# Substitutions in a minibinder against a pancrustacean tyrosine phosphatase

The surface this binder covered was a patch of beta strands and neighbouring loops, with hydrophobic side chains set among polar and charged ones. It belonged to a protein-tyrosine-phosphatase from Pancrustacea, of which the sequence here may be a single domain.

Target: MQLAVRRVPPRFSMAPESVYEVMPGASLSITCVAVGSPMPYVQWKKDMTVEMTENLITKNVLQLDNIQESANYTCQAQSTLGLVTKDVSVKVQDDWWTPIVAL

Starting binder, 84 residues in three helices: PSEEMQKRYMKAYEAYDELLENPTLDKAREYAAFMRELVEIAREYVEELKAEGEESEEARLELETVEAYYADAEEVLAELEAAA

The predicted pose of the binder on its target:
């Protein structure tokens, strides 16, 4: 034991799904939880660049209301020991001709 | 999930940084105390939801998370106490 304090890189303890399919006008709450020592900061981004939420410790919820267009989001968990991400695609199903077995 | 929890996480984070920089018995006790506070608050929230007839997977997972942090803090404290 070099130091008494444990050091554990970030990992997701509750990761969102990779894909959510919704009807136009739907609402979603997408939760992302990460653990580690030191405790990681968790933030949602759109298209890997646009900050969608404040940067919060451990847990962050992305709230999407009245969804009209498909978009891609990323949950980022970061500490001084590392960075992990989870990509999420929200797809709007607005085509009546979409095959039933497509998903 | 509450603003109160975020403030408490920040205090615990600061205590963790101080312990990492200077791992003394006093700092380990301080860190463990902050983590115990987090556990107490998270547990009370889970119990409050149960009393209202609600269940929350997110609240349960948060409690498990802070309980794991507290267990780690107690382990560090025990190791420093054994070395004293």
């Amino acid at each position: 034991m070099q130091l008494a304090v444990r050091r554990v890189p970030p990992r997701f303890s509750m990761a969102p799904e990779s894909v959510y399919e919704v009807m136009p006008g739907a609402s979603l709450s997408i939760t992302c939880v990460a653990v580690g020592s030191p405790m990681p900061y968790v933030q949602w981004k759109k298209d890997m660049t646009v900050e969608m939420t404040e940067n919060l410790i451990t847990k962050n919820v992305l709230q999407l209301d009245n969804i009209q267009e498909s978009a891609n989001y990323t949950c980022q968990a970061q500490s001084t020991l590392g960075l992990v991400t989870k990509d999420v695609s929200v797809k709007v199903q607005d085509d009546w001709w979409t095959p039933i077995v497509a998903l | 999930p509450s603003e109160e929890m975020q403030k408490r996480y920040m205090k615990a984070y600061e205590a963790y940084d101080e312990l990492l920089e200077n791992p003394t018995l006093d700092k380990a006790r301080e860190y463990a105390a902050f983590m115990r506070e987090l556990v107490e608050i998270a547990r009370e929230y889970v119990e409050e939801l149960k009393a209202e007839g609600e269940e929350s997977e997110e609240a349960r997972l948060e409690l498990e998370t802070v309980e794991a942090y507290y267990a780690d803090a107690e382990e560090v404290l025990a190791e420093l106490e054994a070395a004293a």

The target's strands contributed S13, M14, T31, V33, V35, Y41 and K59, and its loops contributed L3 to R7, G36 to P40 and L56 to T58. Every structure, gain, loss and tie below was computed, not measured. A script chose the substitutions, all in the binder, and each variant was compared with the best design so far, the incumbent. The starting binder could not be placed reliably on the target.

1. The first variant was Q6R, in helix 1, where the glutamine had no known partner. When assessed, it was predicted to underperform the incumbent. The binder remained unplaced, so no contact explained the drop.

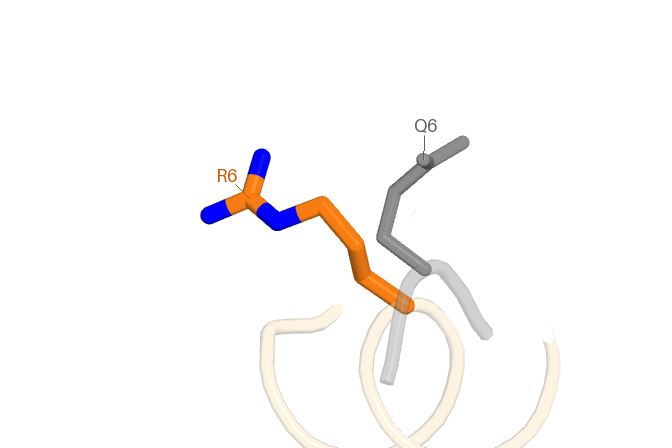
Q6R, with the old side chain in gray and the new in orange, and the old binder laid onto the new pose; no target residue (otherwise blue) is near enough to draw. Each close-up shows one of several predicted models, with close polar atoms joined by dashes; the description keeps to bonds found in a majority of the models.

2. D72S removed a negative charge from helix 3, at a position with no established contacts. Basically, it pushed predicted binding nowhere. The pose was still uncertain, and the aspartate stayed.

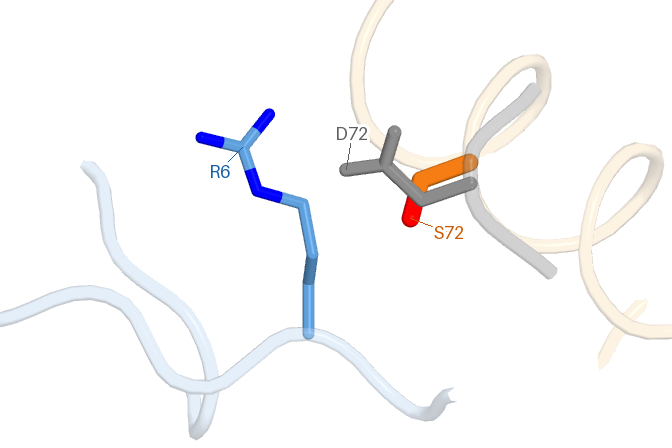
D72S beside the target's R6.

3. Y9F and L19E in helix 1 came with L80F in helix 3, all at sites without known partners. With these, the binder was expected to bind less tightly. No dependable pose emerged, and the loss could not be assigned to any one substitution.

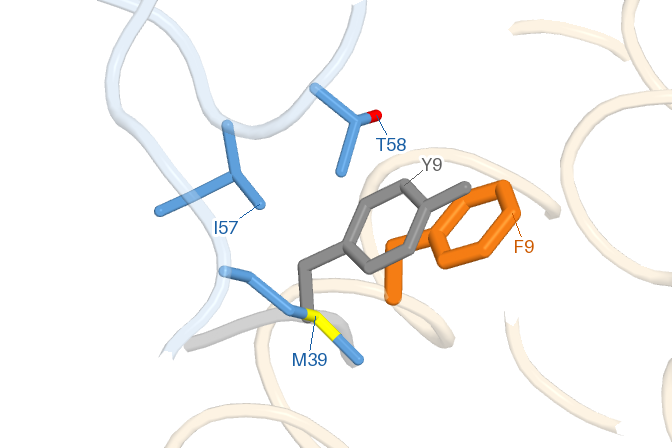
Y9F with the target's M39, I57 and T58.

4. Y16R, M35A and L61H replaced a large hydrophobic or aromatic residue in each helix of the unplaced binder. The variant was computed to underperform the incumbent. Its placement was also unresolved, leaving the cause open.

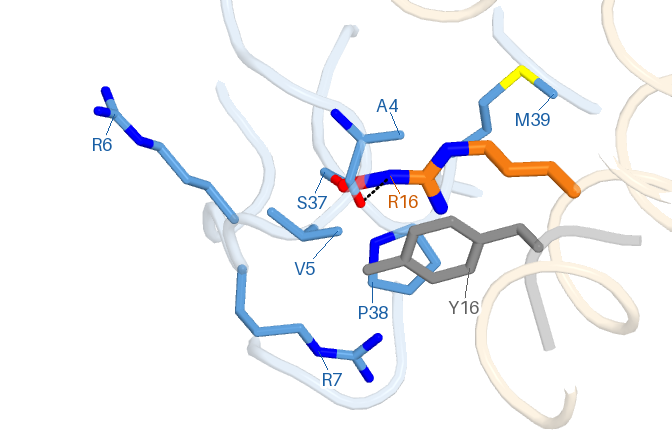
Y16R near the target's A4 to R7 and S37 to M39.

5. Y9I in helix 1 joined T65A and E75M in helix 3, again with no prior contacts to go on. Together they pushed predicted binding downward. The model offered no trustworthy interface to show why.

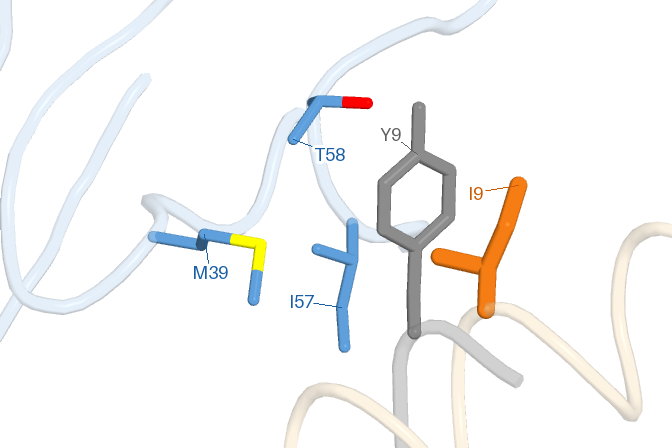
Y9I with the target's M39, I57 and T58.

6. Q6K put a different positive side chain in place of the helix 1 glutamine, whose partners were still unknown. The binder was expected to bind less tightly, and its position stayed in doubt.

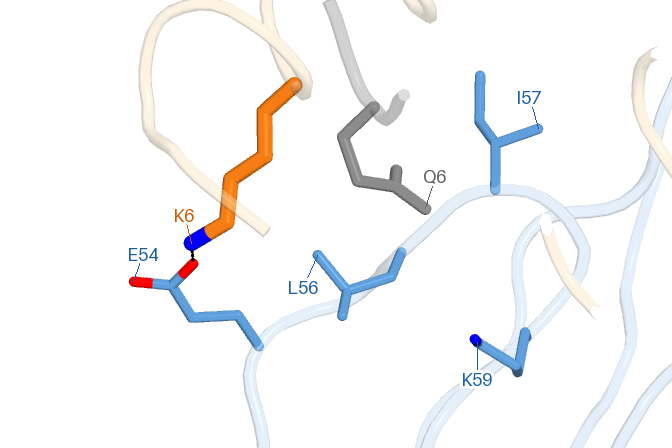
Q6K near the target's E54, L56, I57 and K59.

7. Q6V tried a small, branched hydrophobic residue at the same site. This variant was predicted to underperform the incumbent too, without a settled pose. Valine is a poor helix former, but that would not account for the arginine and lysine results.

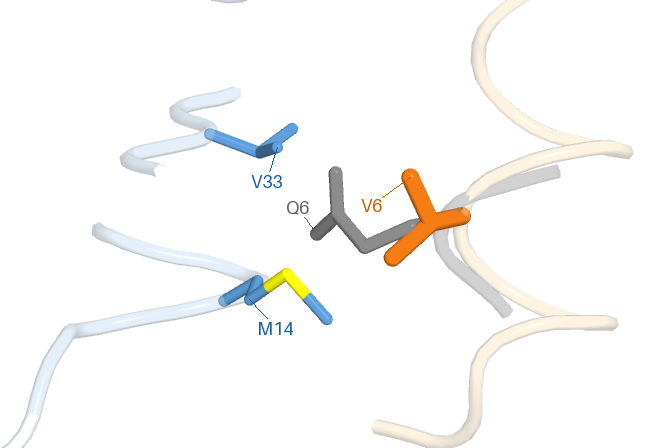
Q6V with the target's M14 and V33, the old binder laid onto the new pose.

8. E58D shortened an acidic side chain in helix 3 that had no assigned contacts. Predicted binding basically stayed put. The model did now place the binder, with D58 against the target's M14 and T31 and hydrogen-bonded to T31, but the incumbent was retained.

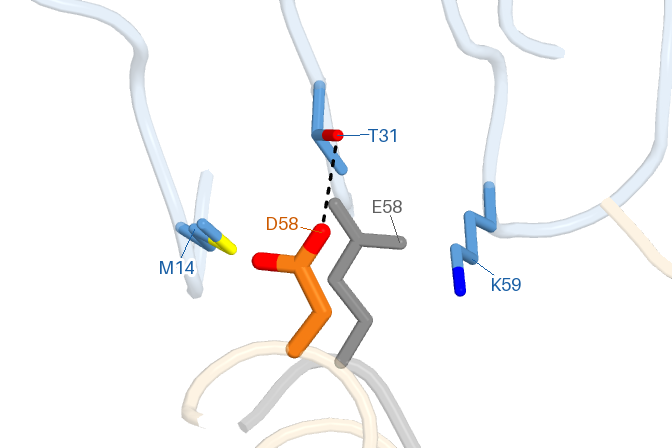
D58 and the glutamate it replaced, with the target's M14, T31 and K59.

9. Y16W in helix 1 was combined with Y69R and E79M in helix 3, none of which had known partners. The binder was expected to bind less tightly. With no reliable pose, the three effects could not be untangled.

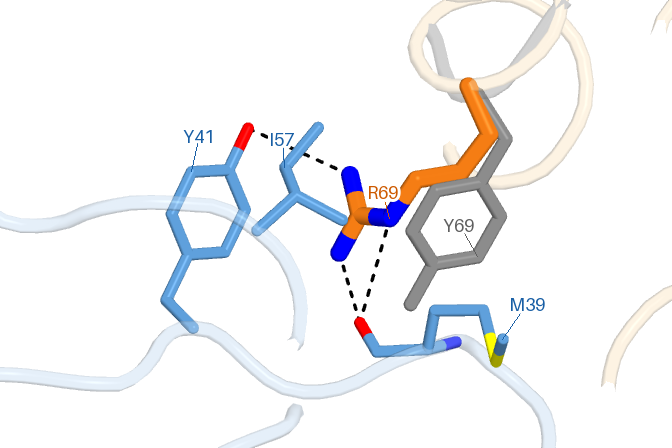
Y69R with the target's M39, Y41 and I57, the old binder laid onto the new pose.

10. T65V exchanged a hydroxyl for a methyl group in helix 3, where the threonine's contacts were unknown. The variant was predicted to outperform the incumbent and replaced it. The binder took up a defined pose, with V65 against the target's V35. Valine has nearly the shape of threonine, so the likely benefit was a fully nonpolar surface facing a hydrophobic strand residue.

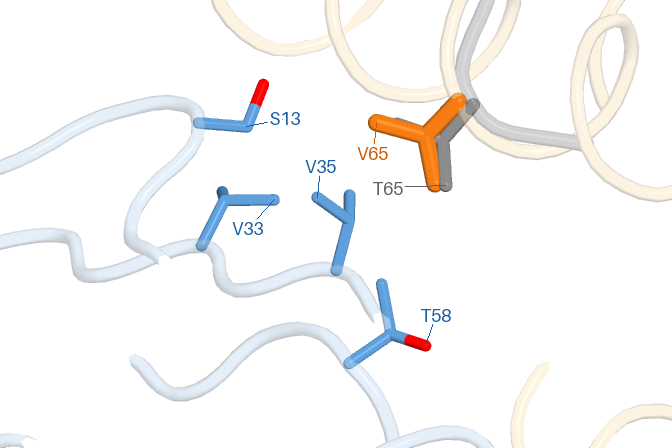
T65V among the target's S13, V33, V35 and T58.

11. Y16Q replaced a helix 1 tyrosine that lay against the target's V5 and P38 and hydrogen-bonded to S37 and the backbone of R6. It pushed predicted binding sharply upward and was carried forward. Q16 touched P38 and M39 and hydrogen-bonded to the M39 backbone. The binder's L20 gained contact with P38 and a backbone hydrogen bond to R7, and its M10 reached Y41, while its Q6 lost a hydrogen bond to the I57 backbone. The slimmer side chain probably let helix 1 settle better against the loops.

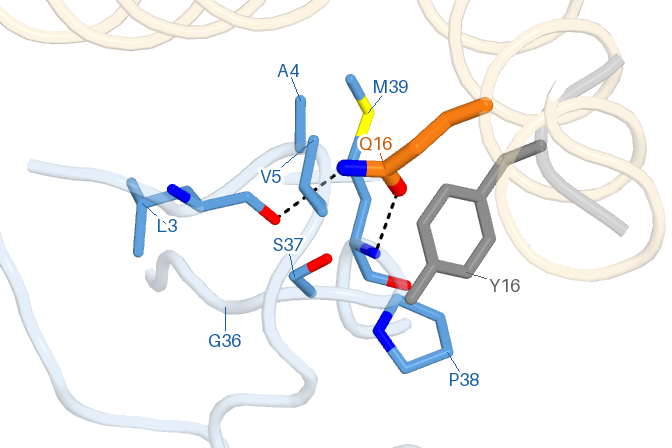
Y16Q between the target's L3 to V5 and G36 to M39.

12. Y9L removed a helix 1 ring that rested on the target's I57 and T58. With it, the binder was expected to bind far less tightly. Leucine only grazed those residues. The binder's Y69 gained contact with G36, but its M10 lost Y41 and its E62 no longer lay against K59. In this design, the ring's reach apparently helped support the surrounding interface.

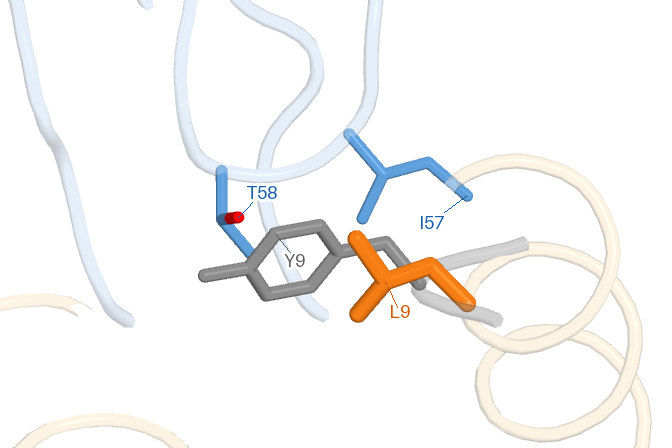
Y9L with the target's I57 and T58.

13. P1S, L61V and E62M came together. P1 had no lasting contact; in helix 3, L61 touched the target's M14, and E62 lay against K59 and formed a salt bridge with it. The variant was computed to outperform the incumbent, and all three substitutions were kept. S1 stayed free, V61 touched S13 and M14, and M62 spanned V33 and K59. The binder's E58 took over the K59 salt bridge and its E57 reached M14, though Y9 lost T58. Adding hydrophobic contact while keeping K59 paired may explain the gain, but no substitution was tested alone.

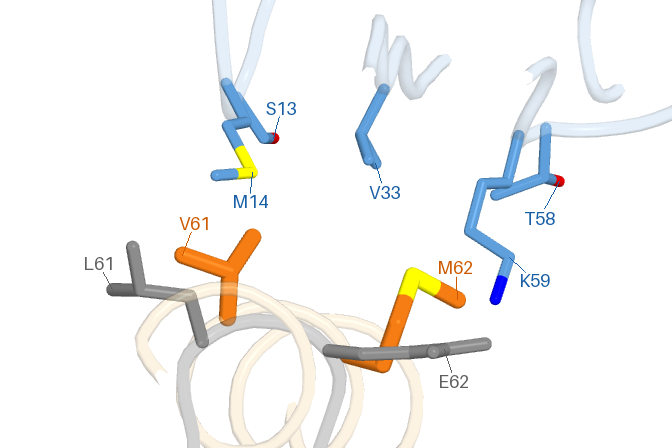
E62M and L61V with the target's S13, M14, V33, T58 and K59.

14. Q6R and Y9L were joined by A33R in helix 2. Q6 had touched the target's L56, Y9 had touched I57, and A33 had no steady partner. Basically, predicted binding did not move, and the incumbent stayed. R6 kept L56, L9 met T58 instead of I57, and R33 remained free. The binder's Q16 added P38 and its M62 added T58. The cost of Y9L evidently depended on context, although the contacts did not show which difference offset it.

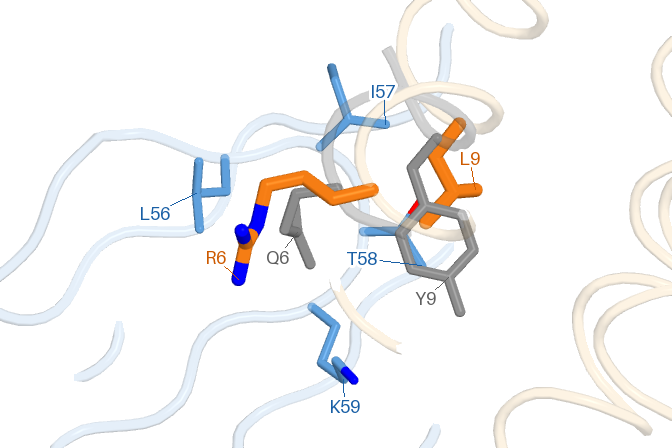
Q6R and Y9L beside the target's L56 to K59.

15. Q6R appeared with D17Q in helix 1 and V76I in helix 3. Of the old residues, only Q6 had a steady contact, with the target's L56. The binder was expected to bind about as tightly, and the variant was set aside. R6 kept L56 and formed a salt bridge with E54, Q17 reached P38, and I76 touched L3 and V5. The binder's Q16 again added P38 and its M62 added T58, while M10 lost I57. More contacts brought no clear net benefit.

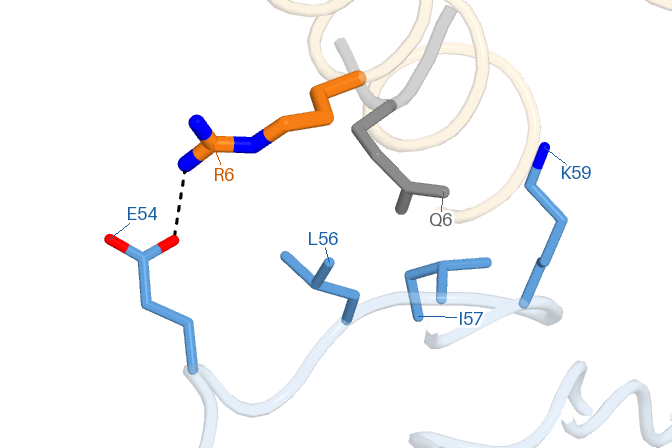
Q6R with the target's E54, L56, I57 and K59.

16. D17Q was then tried alone, replacing an aspartate that had no lasting hold on the target. It was predicted to perform like the incumbent and was not kept. Q17 again touched P38, a contact that seemed to be worth little.

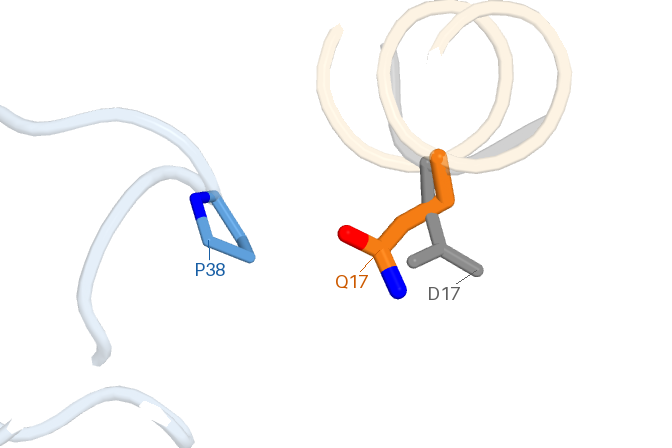
D17Q next to the target's P38.

17. S1P and V61L restored two starting residues, alongside Q16E. S1 had been free, and V61 had touched the target's S13 and M14. Q16 had lain against S37 and M39, hydrogen-bonding to the M39 backbone. The combination pushed predicted binding steeply downward. E16 kept those contacts and added P38 and a hydrogen bond to S37. P1 was free, L61 touched only M14, and the binder's E57 lost M14. Partly burying a charge at 16 may have been costly, but the reversions could also have been responsible.

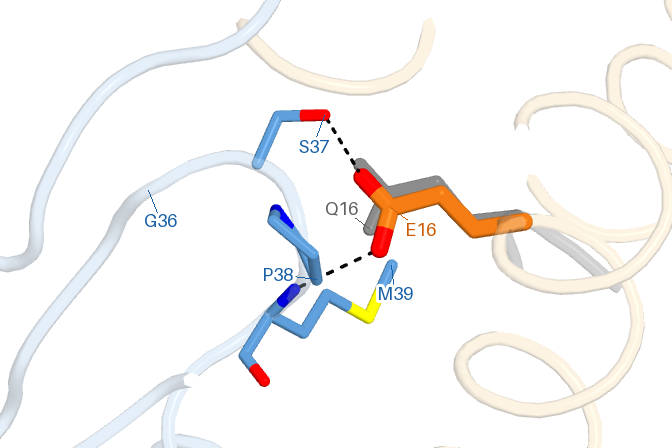
Q16E against the target's G36 to M39.

The best design overall was variant 13, carrying P1S, Y16Q, L61V, E62M and T65V. It had a confidently modelled interface and was predicted to bind far better than the start.

Final binder: SSEEMQKRYMKAYEAQDELLENPTLDKAREYAAFMRELVEIAREYVEELKAEGEESEEARVMLEVVEAYYADAEEVLAELEAAA

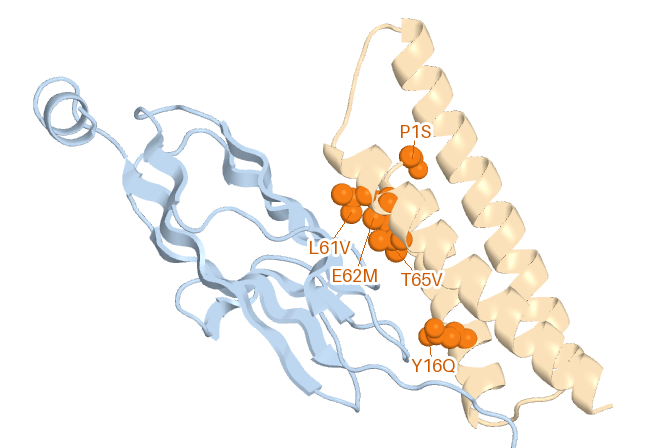
The final complex, with the target in pale blue, the binder in pale orange and the side chains that differ from the start as orange spheres.

The predictions favor a binder that lays helix 1 along the target's loops and helix 3 across its strands. The clearest preferences were at binder positions 16 and 65: a slim, neutral glutamine hydrogen-bonding to the M39 backbone, and a nonpolar valine against V35. V61 on S13 and M14 and M62 on V33 and K59 were supported only as part of a group, with E58 pairing with K59 and hydrogen-bonding to T31.

Around these, the model placed large hydrophobic or aromatic side chains: the binder's Y9, M10 and Y13 over I57, its Y13, Y31 and Y69 on M39, and its L20 against V5, R7 and P38. Its D72 formed a salt bridge with the target's R6. Most of these were never tested singly.

The predictions argue against threonine at 65 and tyrosine at 16, and more tentatively against a charge at 16. Shrinking Y9 was risky, though tolerated in one combination. No replacement for the binder's Q6 produced a better variant, and extra contacts from positions 6, 17 and 76 brought no clear predicted gain.